Side-chain swaps in a nanobody against a YmdB family metallophosphoesterase

Target, a YmdB family metallophosphoesterase from Mycoplasmopsis felis (possibly one domain of it): MELKILFIGDIFGLPGIVTIEKHLQRIVKKHNIDFVIAQGENITGRKGLNELDYIRLTKAGINCFTMGNHVWANEDIYNFIHNSNVIRPLNIMSIYPGLGSKIFEIKNFRLRVSSLLGQTFNELLEPWKQTTSRFIYWCIWWN

Starting nanobody, numbered sequentially along the chain: QVQLQESGGGLVQPGGSLRLSCAASGTTISDSYFGWYRQAPGKERELVASINRKGIKSYAESVEGRFTISRDNVKNTLYLQMNSLKPEDTAMYYCRDIYNQSWGQGTQVTVSS

Predicted starting complex, target first:
């Protein structure tokens, strides 16, 4: 038994949203995709993510969103990050809201999705935070 | 029009169990994305568990291993089985149809000795 995961590297503004709505379900069916992860930090206004766009893309078939350095760029994120499958970087200072890692149950698999900032975004990082896990699939974002 | 009615809350001792139910009308649970949310006094409402059309489930870290989301497609009812309850689980619990952005009225869970 296998688990097929689609990662969408970036969805950029309204044109990106429309493209996903138009094509994602066909791709999921053609390749028997079980779980769709998207980098969501540049969606709303090409910087950040708001709740309306989050729900819209979830309806289109995206199961969770990893975020990078633009996670806080749209202030609406504070209103819904606790209500969502948005995964902000795990290796940032603990005062920031939301979760850096979440577990999903898919078929008979457990999938951990985590987000990490690269070292070039040091102002958000806690020093030397590291995550390891068994049965984890993680996504790392730069920009 | 989507209508969601929660039930099954109550007062329970630490370590106890409760099963919450959410009866839905105007929506089909297996065709949508549903979640259980909770709001403790003075805190923001948070997602506790979710289940989508494909049966993909997610859980908040604080309840993982203790709570189980499920659904009965014949009864069109969403469930939250809550085991090993702690005082920190005390909150108003809400059912939500996430796609349709519809909320139930909530059911109170109180964990106290």

All structures and changes in binding described here were predicted by computer, not measured.

Step 1. Tyr59→Ile changed a CDR2 residue that had rested against target Glu105. For the binder carrying this swap, the predicted association with the target was favored over the starting design. Ile59 formed a backbone-to-backbone hydrogen bond with target Ile103, and framework Glu44 gained a contact with target His82. Isoleucine's β-branched side chain prefers an extended backbone, which may have helped CDR2 pair with the target's strand. This became the working design.

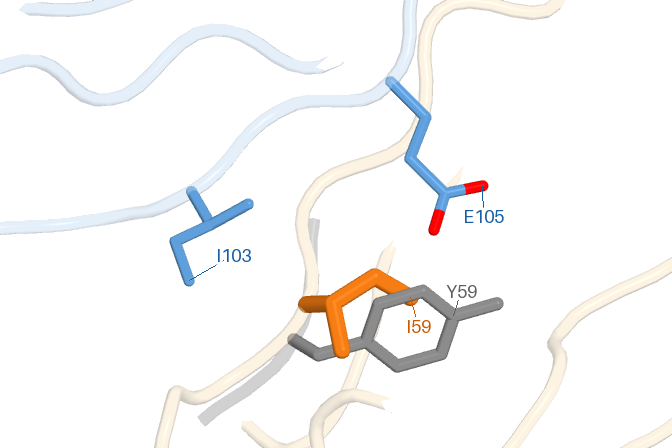
Tyr59→Ile beside target Ile103 and Glu105, with the old side chain gray, the new one orange and target residues blue. Dashes in these pictures mark polar contacts in a single prediction; the text goes by what most predictions agree on, which may be fewer bonds.

Step 2. Ile56→Tyr + Ile59→Asn altered CDR2, where Ile56 had packed against target Phe35 and Ile106, and Ile59 had bonded to the backbone of target Ile103. Introducing the pair was predicted to lower affinity sharply. The binder could no longer be placed reliably on the target. Tyrosine may have been too bulky for the hydrophobic patch, and asparagine is less suited to a strand, but the effects could not be separated. Both were discarded.

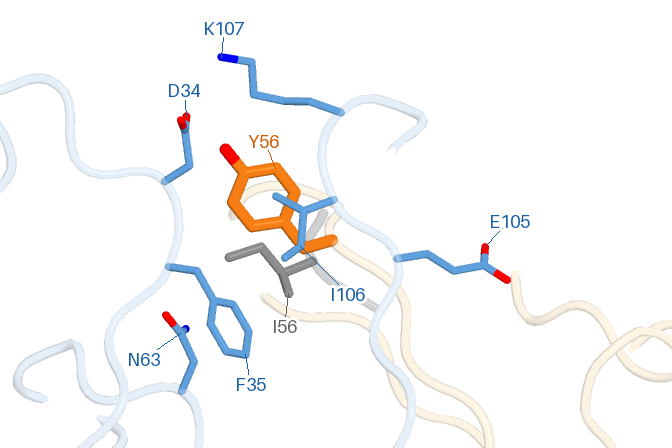
Ile56→Tyr, overlaid on the earlier design's pose, near target Phe35, Glu105 and Ile106.

Step 3. Tyr99→Trp enlarged a CDR3 aromatic that had lain against Thr58 and Lys59 on a target helix. The swap increased the binder's computed affinity. Trp99 kept that packing and added a hydrogen bond to target Thr58, although binder Arg53 lost its bond to the backbone of target Lys59. The indole ring offers both a broad face and an NH donor, which probably suited this partly polar surface. Trp99 was carried forward.

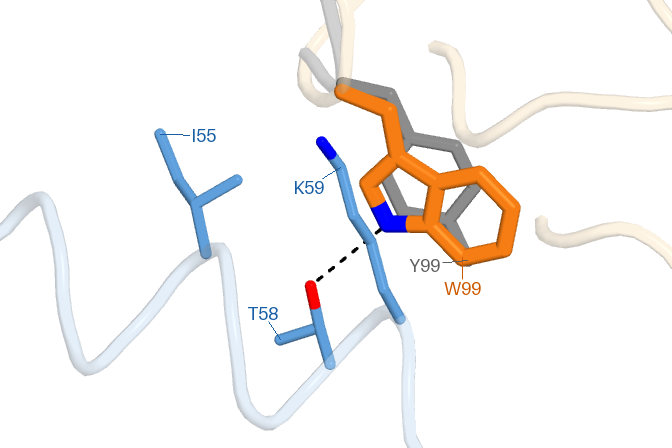
Tyr99→Trp with target Ile55, Thr58 and Lys59.

Step 4. Ile98→Val trimmed a CDR3 side chain that had only grazed target Ile55. The modelled association was favored over that of the working design. Val98 still made just a glancing contact with that residue, and framework Tyr37 lost its hydrogen bond to the backbone of target Asn83. These contacts did not explain the gain. Val98 joined the working design.

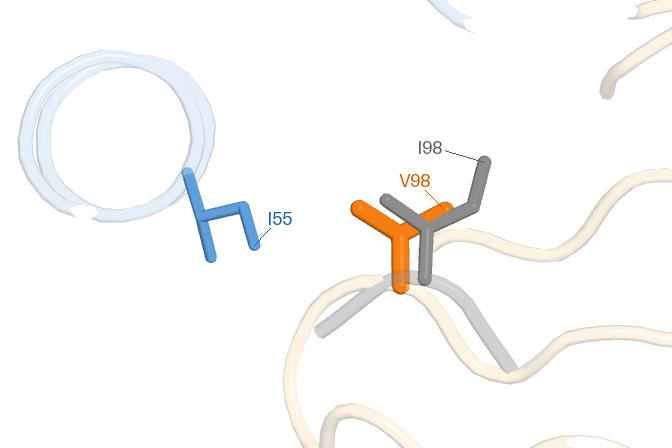
Ile98→Val next to target Ile55.

Step 5. Trp99→Ile replaced the CDR3 ring that had packed against target Thr58 and Lys59, hydrogen bonding to the former and making a backbone hydrogen bond with the latter. This was predicted to lower affinity by a large margin. Ile99 still touched those residues, but the hydrogen bonds disappeared, as did the contact of framework Glu61 with target Ile103. Since tyrosine and tryptophan had both served here, the site appeared to need a polar aromatic ring more than hydrophobicity alone. Trp99 stayed.

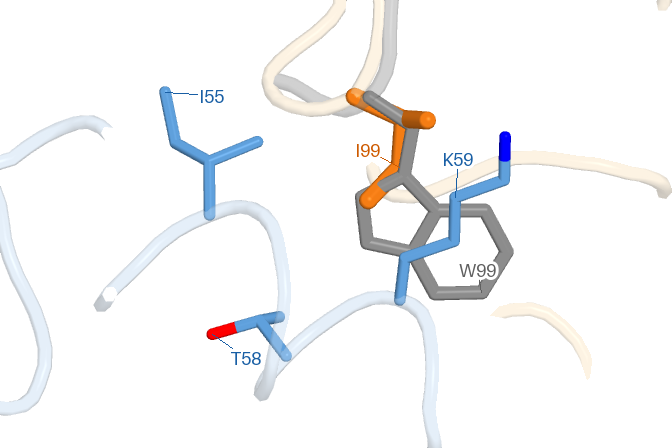
Trp99→Ile against target Ile55, Thr58 and Lys59.

Step 6. Ile56→Glu + Ile59→Val changed the CDR2 residue lying on target Phe35 and Ile106, along with the one that paired with target Ile103 and touched Glu105. Together they greatly decreased the computed affinity, and no dependable binding arrangement emerged. Valine retains β-branching, so the likelier cause was a carboxylate placed on a hydrophobic patch, though neither swap was tested alone. The working design was unchanged.

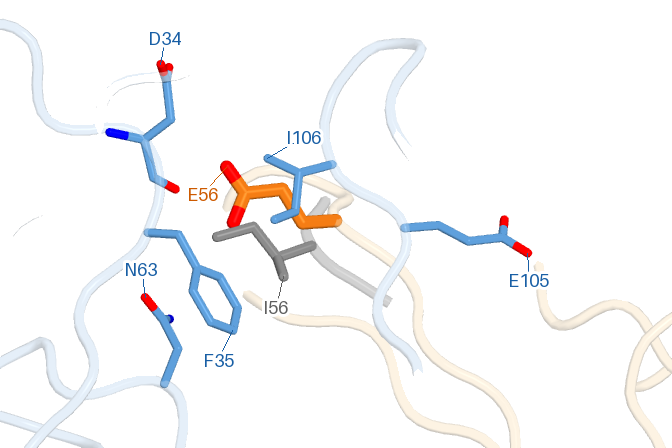
Ile56→Glu, superimposed on the earlier design's pose, near target Asp34, Phe35, Glu105 and Ile106.

Step 7. Tyr33→Ser + Ser58→Tyr spanned CDR1 and CDR2. Binder Tyr33 had packed against target Thr58 and hydrogen bonded to Asn85, while binder Ser58 had sat against target Phe104. For this variant, the predicted association was disfavored relative to the working design. Ser33 made no lasting contact with the target. Tyr58 reached target Lys102 as well as Phe104, and binder Tyr37 regained its bond to the backbone of target Asn83. Either the missing ring at 33 or the added bulk at 58 could have outweighed those gains. Neither swap was kept.

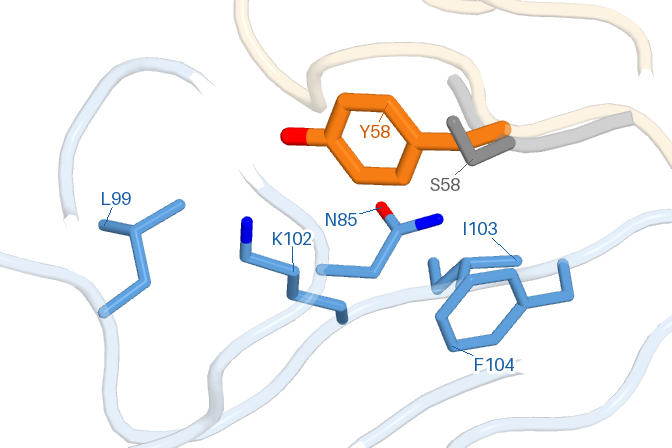
Ser58→Tyr among target Asn85, Lys102, Ile103 and Phe104.

Step 8. Asn52→Ser shortened a CDR2 residue that had just brushed target Asn63. The swap was predicted to lower affinity. Ser52 had no persistent contact with the target. So faint a contact hardly accounted for the loss, and the asparagine may also have helped shape the loop. Asn52 was retained.

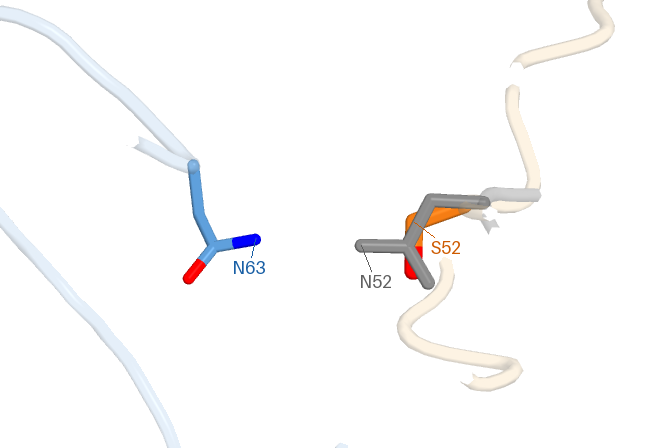
Asn52→Ser near target Asn63.

Step 9. Tyr33→Arg + Ile59→Tyr replaced the CDR1 ring that had engaged target Thr58 and Asn85, and the CDR2 residue that had met target Ile103 and Glu105. The pair decreased the modelled affinity severely, leaving the binder's position on the target uncertain. Tyr59 undid the swap from step 1, but it had been compatible with a defined complex in the starting design. The long, charged Arg33 therefore probably contributed, although it was not isolated. Both swaps were dropped.

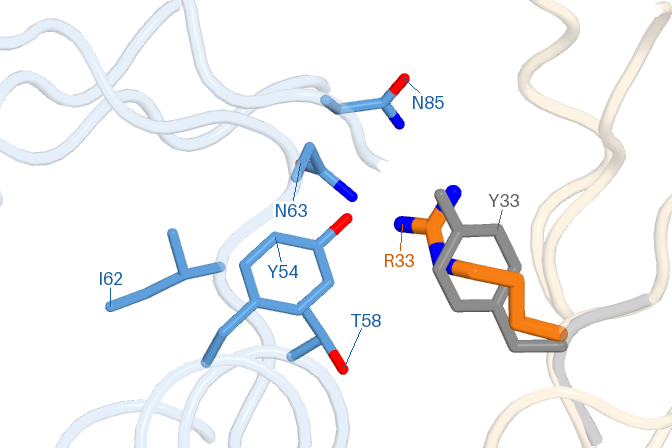
Tyr33→Arg with target Tyr54, Thr58, Asn63 and Asn85.

Step 10. Ile59→Leu moved the branch point of the CDR2 residue that had bonded to the backbone of target Ile103 and packed against Glu105. The computed association was disfavored relative to the working design. Leu59 only skimmed those residues, without the backbone bond, and binder Glu61 lost contact with target Ile103. Because leucine and isoleucine are isomers, the result pointed to shape and strand preference over size. Ile59 remained.

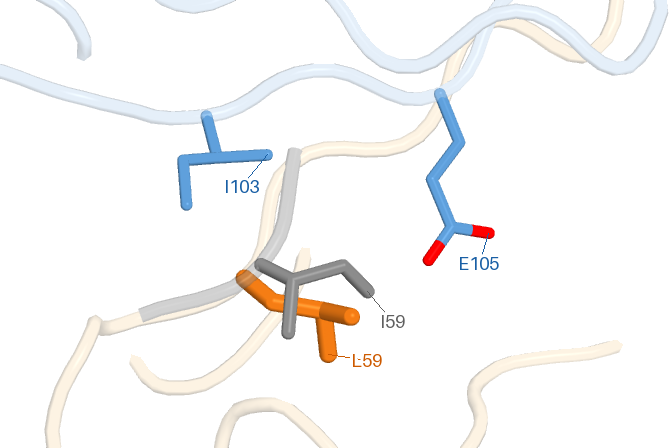
Ile59→Leu beside target Ile103 and Glu105.

Step 11. Ser58→Thr added a methyl group to the CDR2 residue resting on target Phe104. The binder was predicted to keep about the same affinity. Thr58 of the binder held that contact and hydrogen bonded to target Asn85, while CDR3 Arg96 gained a bond to the backbone of target Asn83. A small hydroxyl-bearing side chain seemed to fit in either form, though the added bonds brought no clear benefit. The working design kept Ser58.

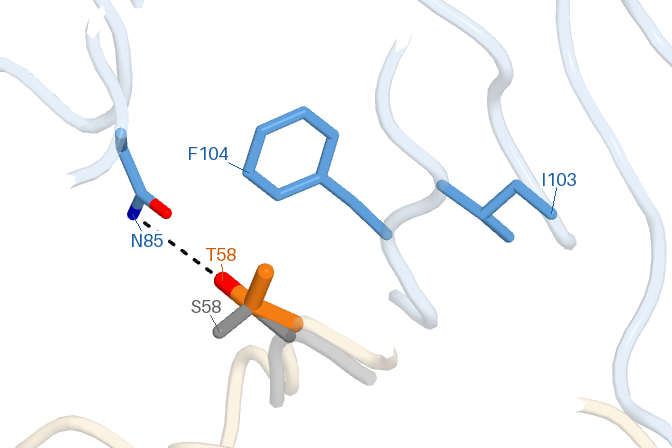
Ser58→Thr with target Asn85, Ile103 and Phe104.

Step 12. Ser58→Arg put a long, positively charged side chain where the binder's serine had touched target Phe104. This decreased the predicted affinity drastically, and the complex had no trustworthy pose. Arginine probably could not be accommodated between target Phe104 and Asn85 without disturbing the neighboring strand pairing. It was not adopted.

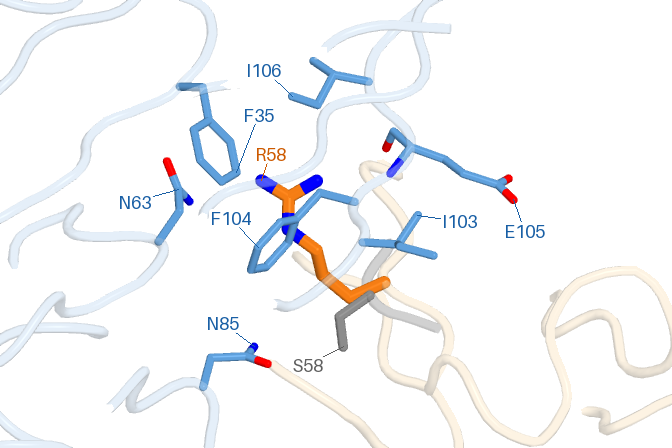
Ser58→Arg, laid onto the earlier design's pose, among target Phe35, Asn63, Asn85 and Phe104.

Step 13. Ile59→Met put a flexible, unbranched chain at the CDR2 position that had paired with target Ile103 and leaned on Glu105. The modelled association was disfavored compared with the working design. Like leucine, Met59 lacked the backbone bond and touched those residues only lightly, and binder Glu61 again lost target Ile103. This supported the inference that β-branching helped hold the strand in place. Ile59 was kept.

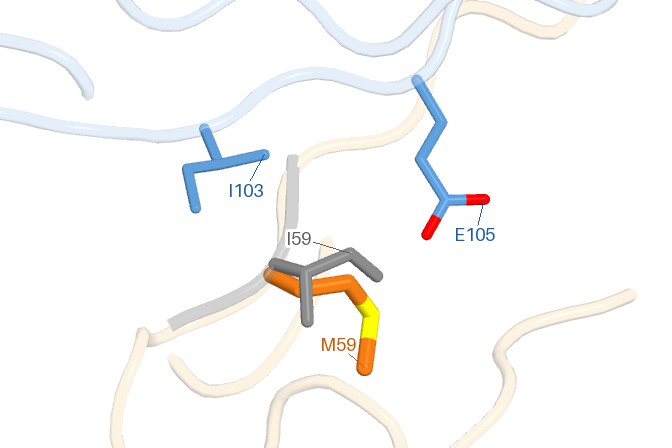
Ile59→Met alongside target Ile103 and Glu105.

Step 14. Arg53→Pro + Lys54→Arg changed adjacent CDR2 residues with only marginal contacts, Arg53 to target Gln25 and Lys54 to target Val28 and Ile33. Introducing them was predicted to raise affinity. Pro53 made no sustained target contact, while Arg54 hydrogen bonded to the backbone of target Ile33, as Lys54 had in the starting design. The guanidinium group may have held that bond more steadily, and proline may have stiffened the loop, but neither could be credited alone. Both entered the working design.

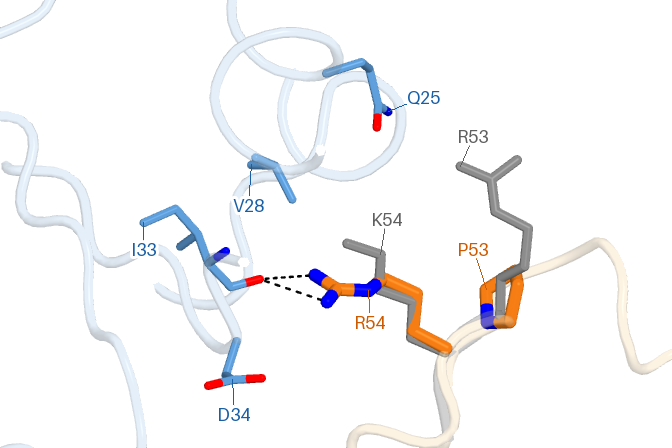
Arg53→Pro + Lys54→Arg near target Gln25, Val28, Ile33 and Asp34.

Step 15. Gly55→Tyr + Val98→Tyr placed rings at a CDR2 position that had scarcely reached target Glu105 and a CDR3 position that had scarcely reached target Ile55. The pair left the computed affinity essentially unchanged. Tyr55 remained peripheral, whereas Tyr98 hydrogen bonded to target Glu51 and packed against Glu51, Tyr54 and Ile55. Binder Tyr37 also recovered its bond to the backbone of target Asn83. However, binder Tyr33, Glu44 and Leu47 lost their packing against target Thr58, His82 and Ser84, respectively, so gains and losses may have cancelled. The swaps were not carried forward.

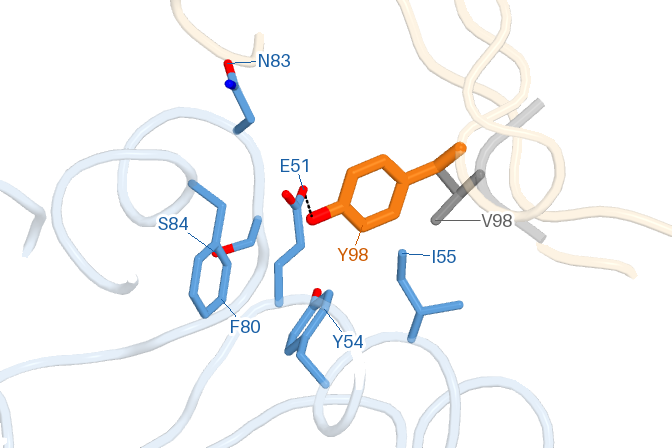
Val98→Tyr with target Glu51, Tyr54, Ile55 and Asn83.

Step 16. Ser58→Ile made the CDR2 residue next to target Phe104 larger and nonpolar. The predicted association was disfavored relative to the working design. Ile58 packed against target Asn85 and Phe104, but binder Tyr33 lost its hydrogen bond to target Asn85 and binder Leu47 its contact with target Ser84. Given that threonine had been tolerated, the extra bulk and missing hydroxyl probably disturbed this polar loop. Ser58 stayed.

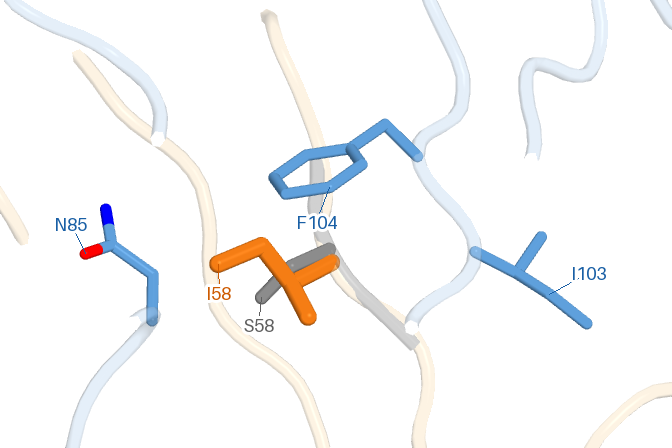
Ser58→Ile among target Asn85, Ile103 and Phe104.

The best design overall came from step 14 and carried Arg53→Pro + Lys54→Arg + Tyr59→Ile + Ile98→Val + Tyr99→Trp. It had a confidently modelled interface and was predicted to bind far better than the starting nanobody.

Final sequence: QVQLQESGGGLVQPGGSLRLSCAASGTTISDSYFGWYRQAPGKERELVASINPRGIKSIAESVEGRFTISRDNVKNTLYLQMNSLKPEDTAMYYCRDVWNQSWGQGTQVTVSS

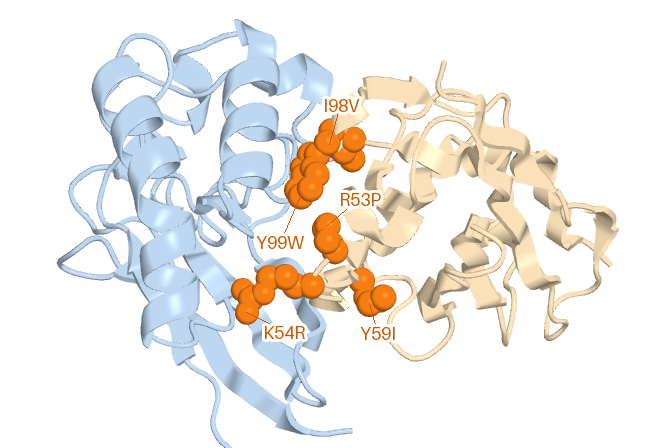
The final complex, with the target pale blue, the binder pale orange and the side chains that differ from the start shown as orange spheres.

The predictions favored a binder that paired CDR2 with a target strand, through backbone bonds from binder Lys57 to target Glu105 and from binder Ile59 to target Ile103. Isoleucine did better at 59 than tyrosine, leucine or methionine. Binder position 58 was best kept small and hydroxyl-bearing, as serine or threonine. Binder Ile56 covered target Phe35 and Ile106, and binder Tyr33 bridged target Thr58 and Asn85. Every variant replacing either fared worse, though each also carried another swap.

On the target helix, the predictions favored a hydrogen-bonding aromatic at binder position 99, preferably tryptophan, against target Thr58 and Lys59. They also preferred binder Val98 to isoleucine, Asn52 to serine, and Pro53 with Arg54 as a pair. The framework gripped the target's His82–Ser84 loop through Tyr37, Glu44 and Leu47. Binder Glu61, Glu64 and Arg96 formed salt bridges with target Arg112, Arg110 and Glu51, respectively, but none of these supporting residues was varied. The predictions argued against bulk or positive charge at binder position 58, against trading the ring at 99 for an aliphatic chain, and, less certainly, against charged residues at 33 or 56.